Researcher: A tryptophan sits amid the helical binding site on the probable transcriptional regulatory protein Adeh_2184 of Anaeromyxobacter dehalogenans.

The target sequence is MGRIFETRKATMFARWNKMAKAFTRISKDIAIAVKGGGPNPDNNPALRRVLQNARHLNMPKDKVEAAIKRASGQDQQAYEVVVYEGYAPHGVAVMVETATDNVVRTVANVRMHFKNNGGNMGNTGSVAFQFRRMGVFRLAPEGIDQDALELDLIDHGLEEMGESTGEKGEKVLVIRCAFESFGQLQAALEQRKLNVLSSESEYVAQTPVQLPEEQAREVLELVDALEQDEDVQHVFHNLA

The starting 63-residue minibinder is RERFKEMLRSYSEEELEAMYELWLEYMSENGGESFDTMDDFFEELEEYFESEEFQEKLEEYLR

Structure prediction before any mutation:
Amino acid sequence: MGRIFETRKATMFARWNKMAKAFTRISKDIAIAVKGGGPNPDNNPALRRVLQNARHLNMPKDKVEAAIKRASGQDQQAYEVVVYEGYAPHGVAVMVETATDNVVRTVANVRMHFKNNGGNMGNTGSVAFQFRRMGVFRLAPEGIDQDALELDLIDHGLEEMGESTGEKGEKVLVIRCAFESFGQLQAALEQRKLNVLSSESEYVAQTPVQLPEEQAREVLELVDALEQDEDVQHVFHNLA
Amino acid sequence: RERFKEMLRSYSEEELEAMYELWLEYMSENGGESFDTMDDFFEELEEYFESEEFQEKLEEYLR
């Protein structure tokens, strides 16, 4: 009872922490998008992508609207996007995308996370060649003729299409393009009124690394530590 | 975060499930503010769970 109960409490805290991180990430993404293209989604494709992601995460509409309003204010913070690179245990490559108002703090903290969790932070370019920056869209697959859609979207930047599994075990259609085609493919999907659940740029691993469960757990401890850092937006790695 | 984590230790498992549901309800009813940092999120969370409103709703939920 006591040990199982303590495990349940840790799981409950993790739920709130995960929600806090997701909403804070969305709020930061809104601020970046509004600074780059203004607060009107009709004129701002990046903001439309962030709003789509917010809806998928069920972020309350009033909180989203408040974030847009705050980002439009005169005292908005400027965030810099900085990507760090390194290795986790067992040779797994890691890319760390950050959004920060204090690069000195961020680099120190990211280096500490690598060191404390069995990894090593590297120089810019040290692992980037193992990844490709891509636009990644996740769609609800219901009612889609996938073969027909694939042929249709090739002229709009589509490079890859395949099925994957969402967080609840549901089927998700994953569509990828080169990062340079992100806006083009977004527009094509919007014109076709497809049910897009999320759209993000990602560093996609070219050759995944397979590890035994115990070794994979060590890698994931580093990934989790990085993801808990408030300056870190996304962590990408080549663990399968 | 550490303060919130310690606060959770004082509640039973049934109470913790209720707190999560009541928080989601509170969030849907209270708009107008963004969460720019995780500290902002947890500050609002802690203020809510320390409020008389929450205590009354928790008692009703568990009846």

What surrounds that tryptophan?

Modeller: Target W16 meets side chains from all three binder helices. The complexes are computed models, so every binding outcome is a prediction rather than a measurement.

Researcher: Binder M38, in helix 3, touches target A20, K21, T24 and E230. Does binding go down with M38Q?

Modeller: No, predicted binding goes up, and this candidate becomes the parent sequence, the basis for comparison. Glutamine keeps those neighbours but loses a backbone hydrogen bond to T24. Its amide may suit this partly polar patch.

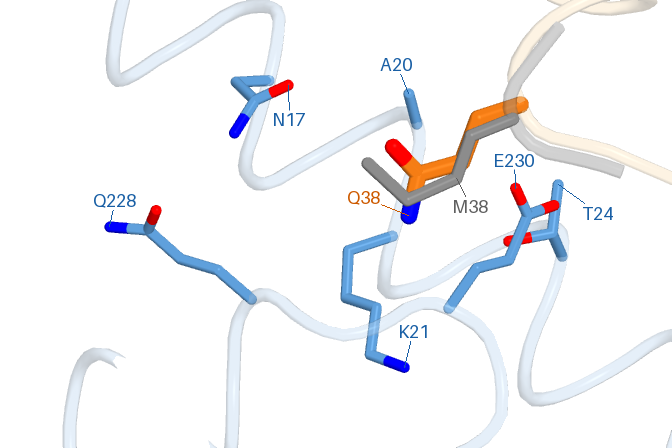
M38Q near target A20, K21, T24 and E230, with the old side chain gray, the new orange and target residues blue. Dashes in these pictures mark polar contacts in a single prediction; the description keeps to bonds found in a majority of the models.

Researcher: Binder R9, in helix 1, makes a backbone hydrogen bond to target K9. In the loop, S34 touches target A66 and A67, and D36 pairs with target R70. How do R9K, S34P and D36E affect the favourability of binding?

Modeller: It is predicted to be about the same, so the parent sequence stays. Proline reaches R70, while glutamate keeps the salt bridge and hydrogen-bonds to target Q76. Preserving both charges may explain the level result.

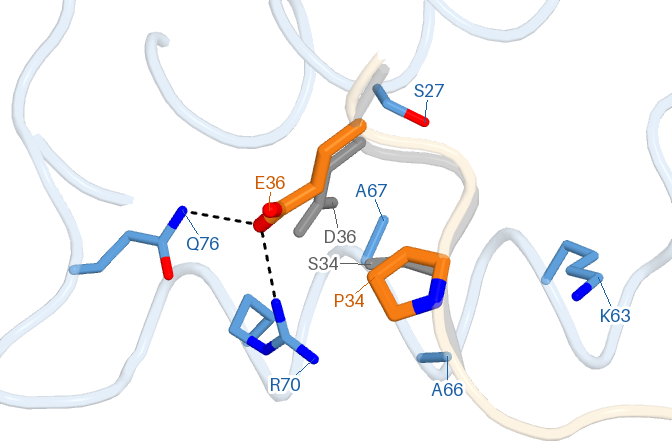
D36E and S34P near target A66, A67, R70 and Q76.

Researcher: In helix 2, binder E13 touches target F5 and pairs with R8, while binder Y20 lies against target R15, W16 and M19. Do E13D and Y20W hurt binding?

Modeller: No, they are predicted to help, and both carry forward. Aspartate loses F5 and the salt bridge, while tryptophan adds target M12. The larger ring plausibly covers more nonpolar surface, though neither substitution is tested alone.

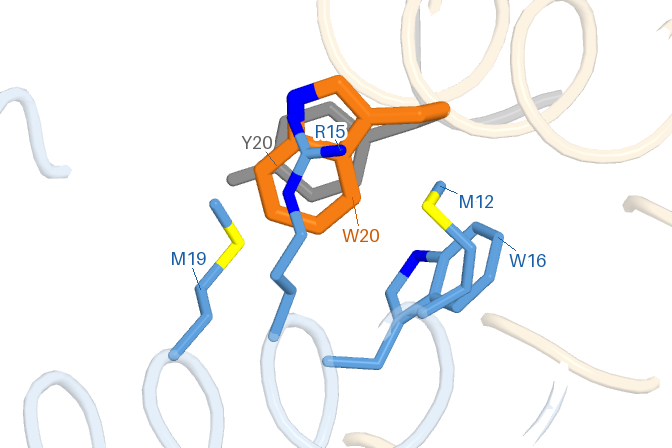
Y20W beside target M12, R15, W16 and M19.

Researcher: Binder loop residue E33 makes a backbone hydrogen bond to target K63. Can I order E33L without losing binding?

Modeller: No, binding is expected to drop, so E33 stays. Leucine touches K63 without that bond, and binder S34 leaves target A66 and A67. The loop may sit less well without glutamate near this basic patch.

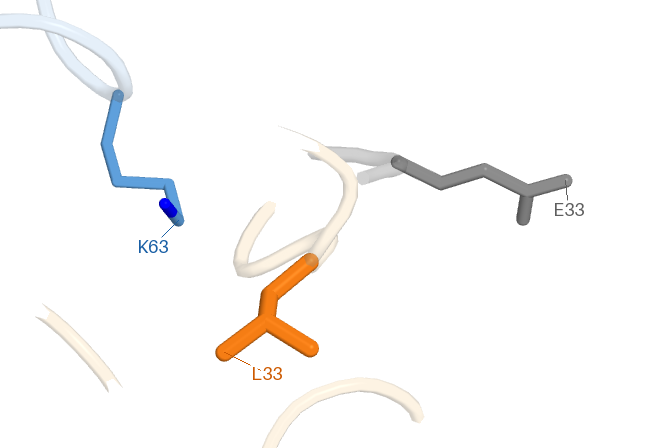
E33L beside target K63, with the old binder overlaid on the new pose.

Researcher: Binder F4 and K5, in helix 1, touch target F13, and F4 also meets W16. Binder F42, in helix 3, contacts both, plus N17 and A20. Does binding fall with F4I, K5Y and F42W?

Modeller: No, it stays level in the prediction, and none is kept. Isoleucine only grazes F13, while tyrosine and tryptophan retain their predecessors' partners. Gains and losses may cancel.

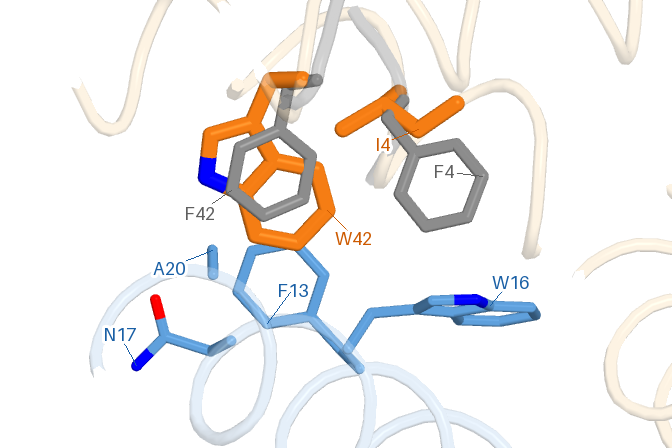
F42W and F4I near target F13, W16, N17 and A20.

Researcher: Binder W20 covers target M12, R15, W16 and M19. How does W20E affect the thermodynamics of binding?

Modeller: Computed binding becomes less favourable, so W20 remains. Glutamate forms a salt bridge with R15 but loses M19. An ion pair apparently cannot replace a broad ring on this largely hydrophobic surface.

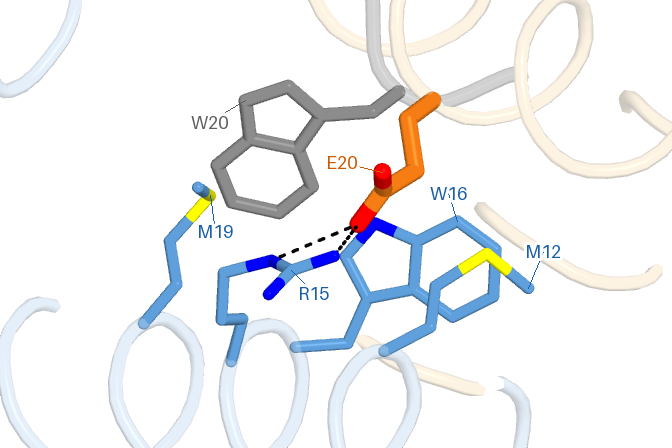
W20E beside target M12, R15, W16 and M19.

Researcher: Binder L8, in helix 1, rests against target K9, F13 and W16. Does L8M hurt?

Modeller: No, it helps predicted binding and joins the parent sequence. Methionine contacts K9, M12 and F13, and binder D13 gains salt bridges to target R8 and K9. A flexible, unbranched chain may let both helices settle better.

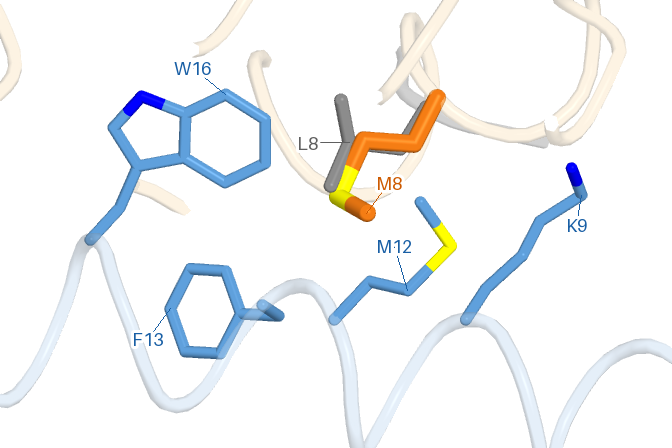
L8M among target K9, M12, F13 and W16.

Researcher: Binder D36 forms a salt bridge with target R70. Can I order D36L without worrying about binding?

Modeller: Yes, predicted binding holds steady, though the candidate is not adopted. Leucine lies against target R70, Q77 and Y79, perhaps compensating for the lost charge pair.

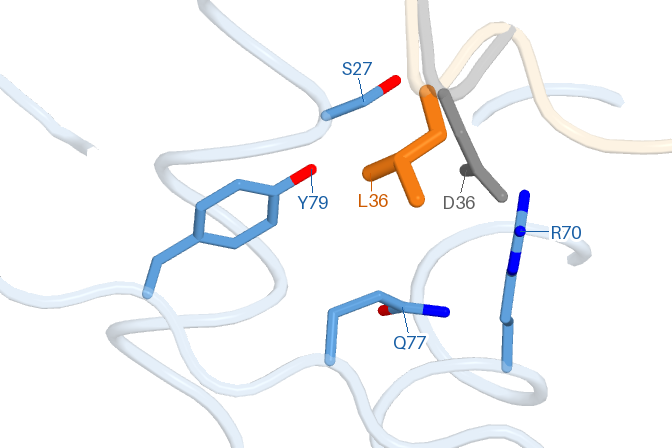
D36L near target S27, R70, Q77 and Y79.

Researcher: Binder Q38 touches target A20, K21, T24 and E230. Does binding go down after Q38N?

Modeller: Probably, according to the prediction, so Q38 stays. Asparagine hydrogen-bonds to T24 but loses A20 and K21, possibly because it is one carbon shorter.

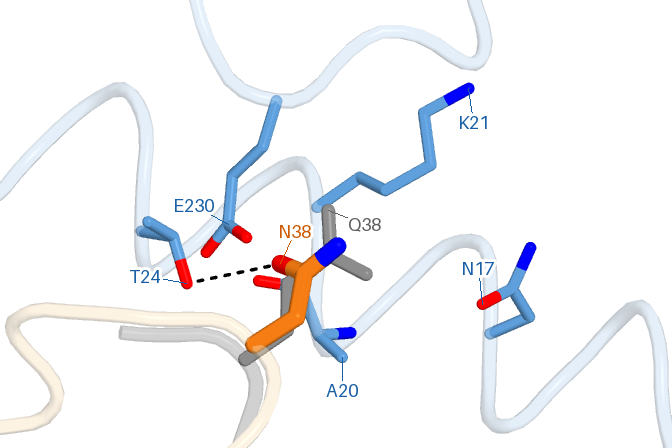
Q38N near target A20, K21, T24 and E230.

Researcher: Binder M8 touches target K9, M12 and F13, and binder L16, in helix 2, shares the first two. How do M8Y and L16W affect favourability?

Modeller: It goes down in the model, and both are dropped. Tyrosine hydrogen-bonds to the K9 backbone but loses M12. The new tryptophan trades target K9 for target W16, and binder D13 loses its K9 salt bridge. The rings may crowd this region, but their effects cannot be separated.

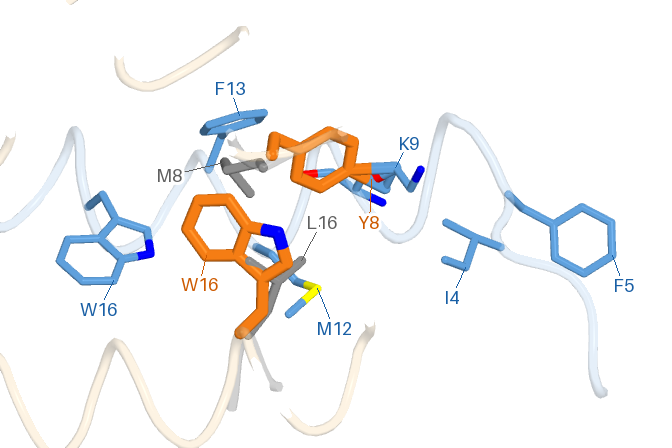
M8Y and L16W near target K9, M12, F13 and W16.

Researcher: Binder S34 touches target A66 and A67, binder D36 pairs with target R70, and binder Q38 occupies the patch around target T24. Does combining S34P, D36L and Q38M hurt?

Modeller: No, it helps predicted binding slightly, and all three carry forward. Proline and leucine both touch R70, and methionine keeps glutamine's contacts. Binder E33 gains an R70 salt bridge, and binder G31 a backbone hydrogen bond to target K63. Since glutamine outperforms methionine as a single substitution, the loop may supply the gain.

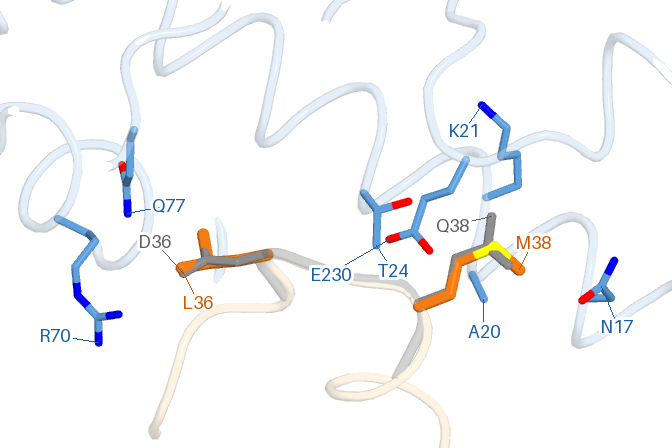
Q38M and D36L near target K21, T24, R70 and E230.

Researcher: Binder R1, at the N-terminus, contacts target F13 and N17. Binder M27, in helix 2, touches target M19, F23 and P60, while M38 fills the T24 patch. Can I safely order R1K, M27L and M38N?

Modeller: Yes, binding is expected to improve slightly, and this becomes the parent sequence. Lysine keeps arginine's partners, leucine retains only P60, and asparagine hydrogen-bonds to T24 while losing target A20 and K21. These contacts do not readily explain the gain.

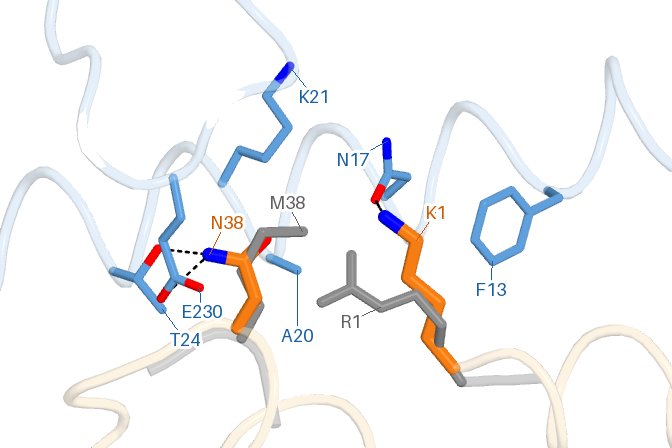
M38N and R1K near target F13, N17, T24 and E230.

Researcher: Binder N38 hydrogen-bonds to target T24 and E230. Does binding go down with N38K?

Modeller: Yes, predicted binding falls sharply, so N38 stays. The binder cannot be placed reliably, leaving no contacts to interpret. A positive charge near target K21 might be unfavourable.

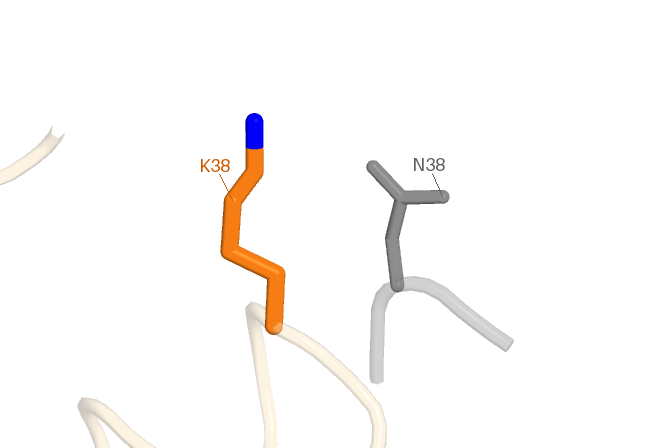
N38K with the old binder overlaid on the new pose and no target residue close enough to draw.

Researcher: Binder E6, in helix 1, has no consistent partner, while binder E33 bonds to target K63 and R70. How do E6V and E33D affect favourability?

Modeller: It drops steeply in the prediction, and neither is kept. Valine finds no lasting contact. Aspartate forms a salt bridge with K63 but loses the backbone bond and the R70 pairing. Shorter reach may be responsible, though E6V could contribute.

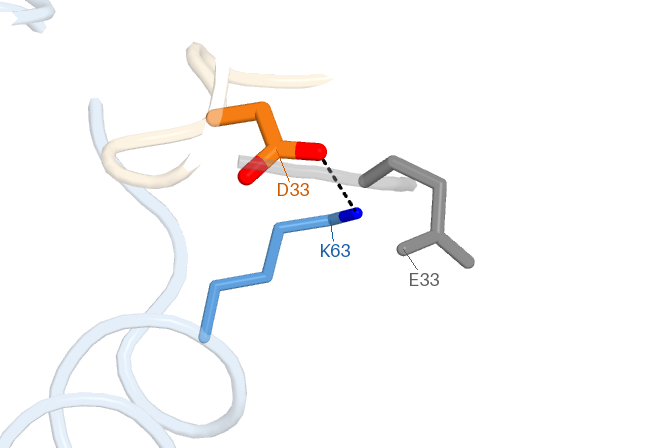
E33D beside target K63, with the old binder overlaid on the new pose.

Researcher: Which candidate is best overall?

Modeller: The one carrying R1K, L8M, E13D, Y20W, M27L, S34P, D36L and M38N, predicted to bind far better than the start, with a confidently modelled interface.

Its sequence is KERFKEMMRSYSDEELEAMWELWLEYLSENGGEPFLTNDDFFEELEEYFESEEFQEKLEEYLR

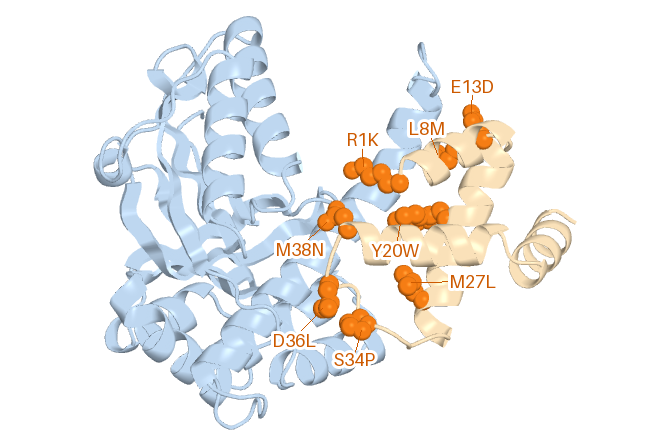
The final complex, with the target pale blue, the binder pale orange and side chains differing from the start as orange spheres.

Researcher: What does this target want from a binder?

Modeller: The predictions favour hydrophobic cover over target M12, F13, W16, M19 and F23. That means flexible methionine at binder position 8 and a large aromatic at 20, alongside binder F4, W23, F35, F41 and F42. Around the edge, binder acids at 13, 17, 33 and 44 meet the target's arginines and lysines, with glutamate preferred at 33. Position 36 accepts an acid or leucine. Position 38 suits an uncharged side chain, with glutamine ahead in single substitutions. The predictions disfavour glutamate at 20, leucine at 33, lysine at 38, paired bulky rings at 8 and 16, and E6V combined with E33D.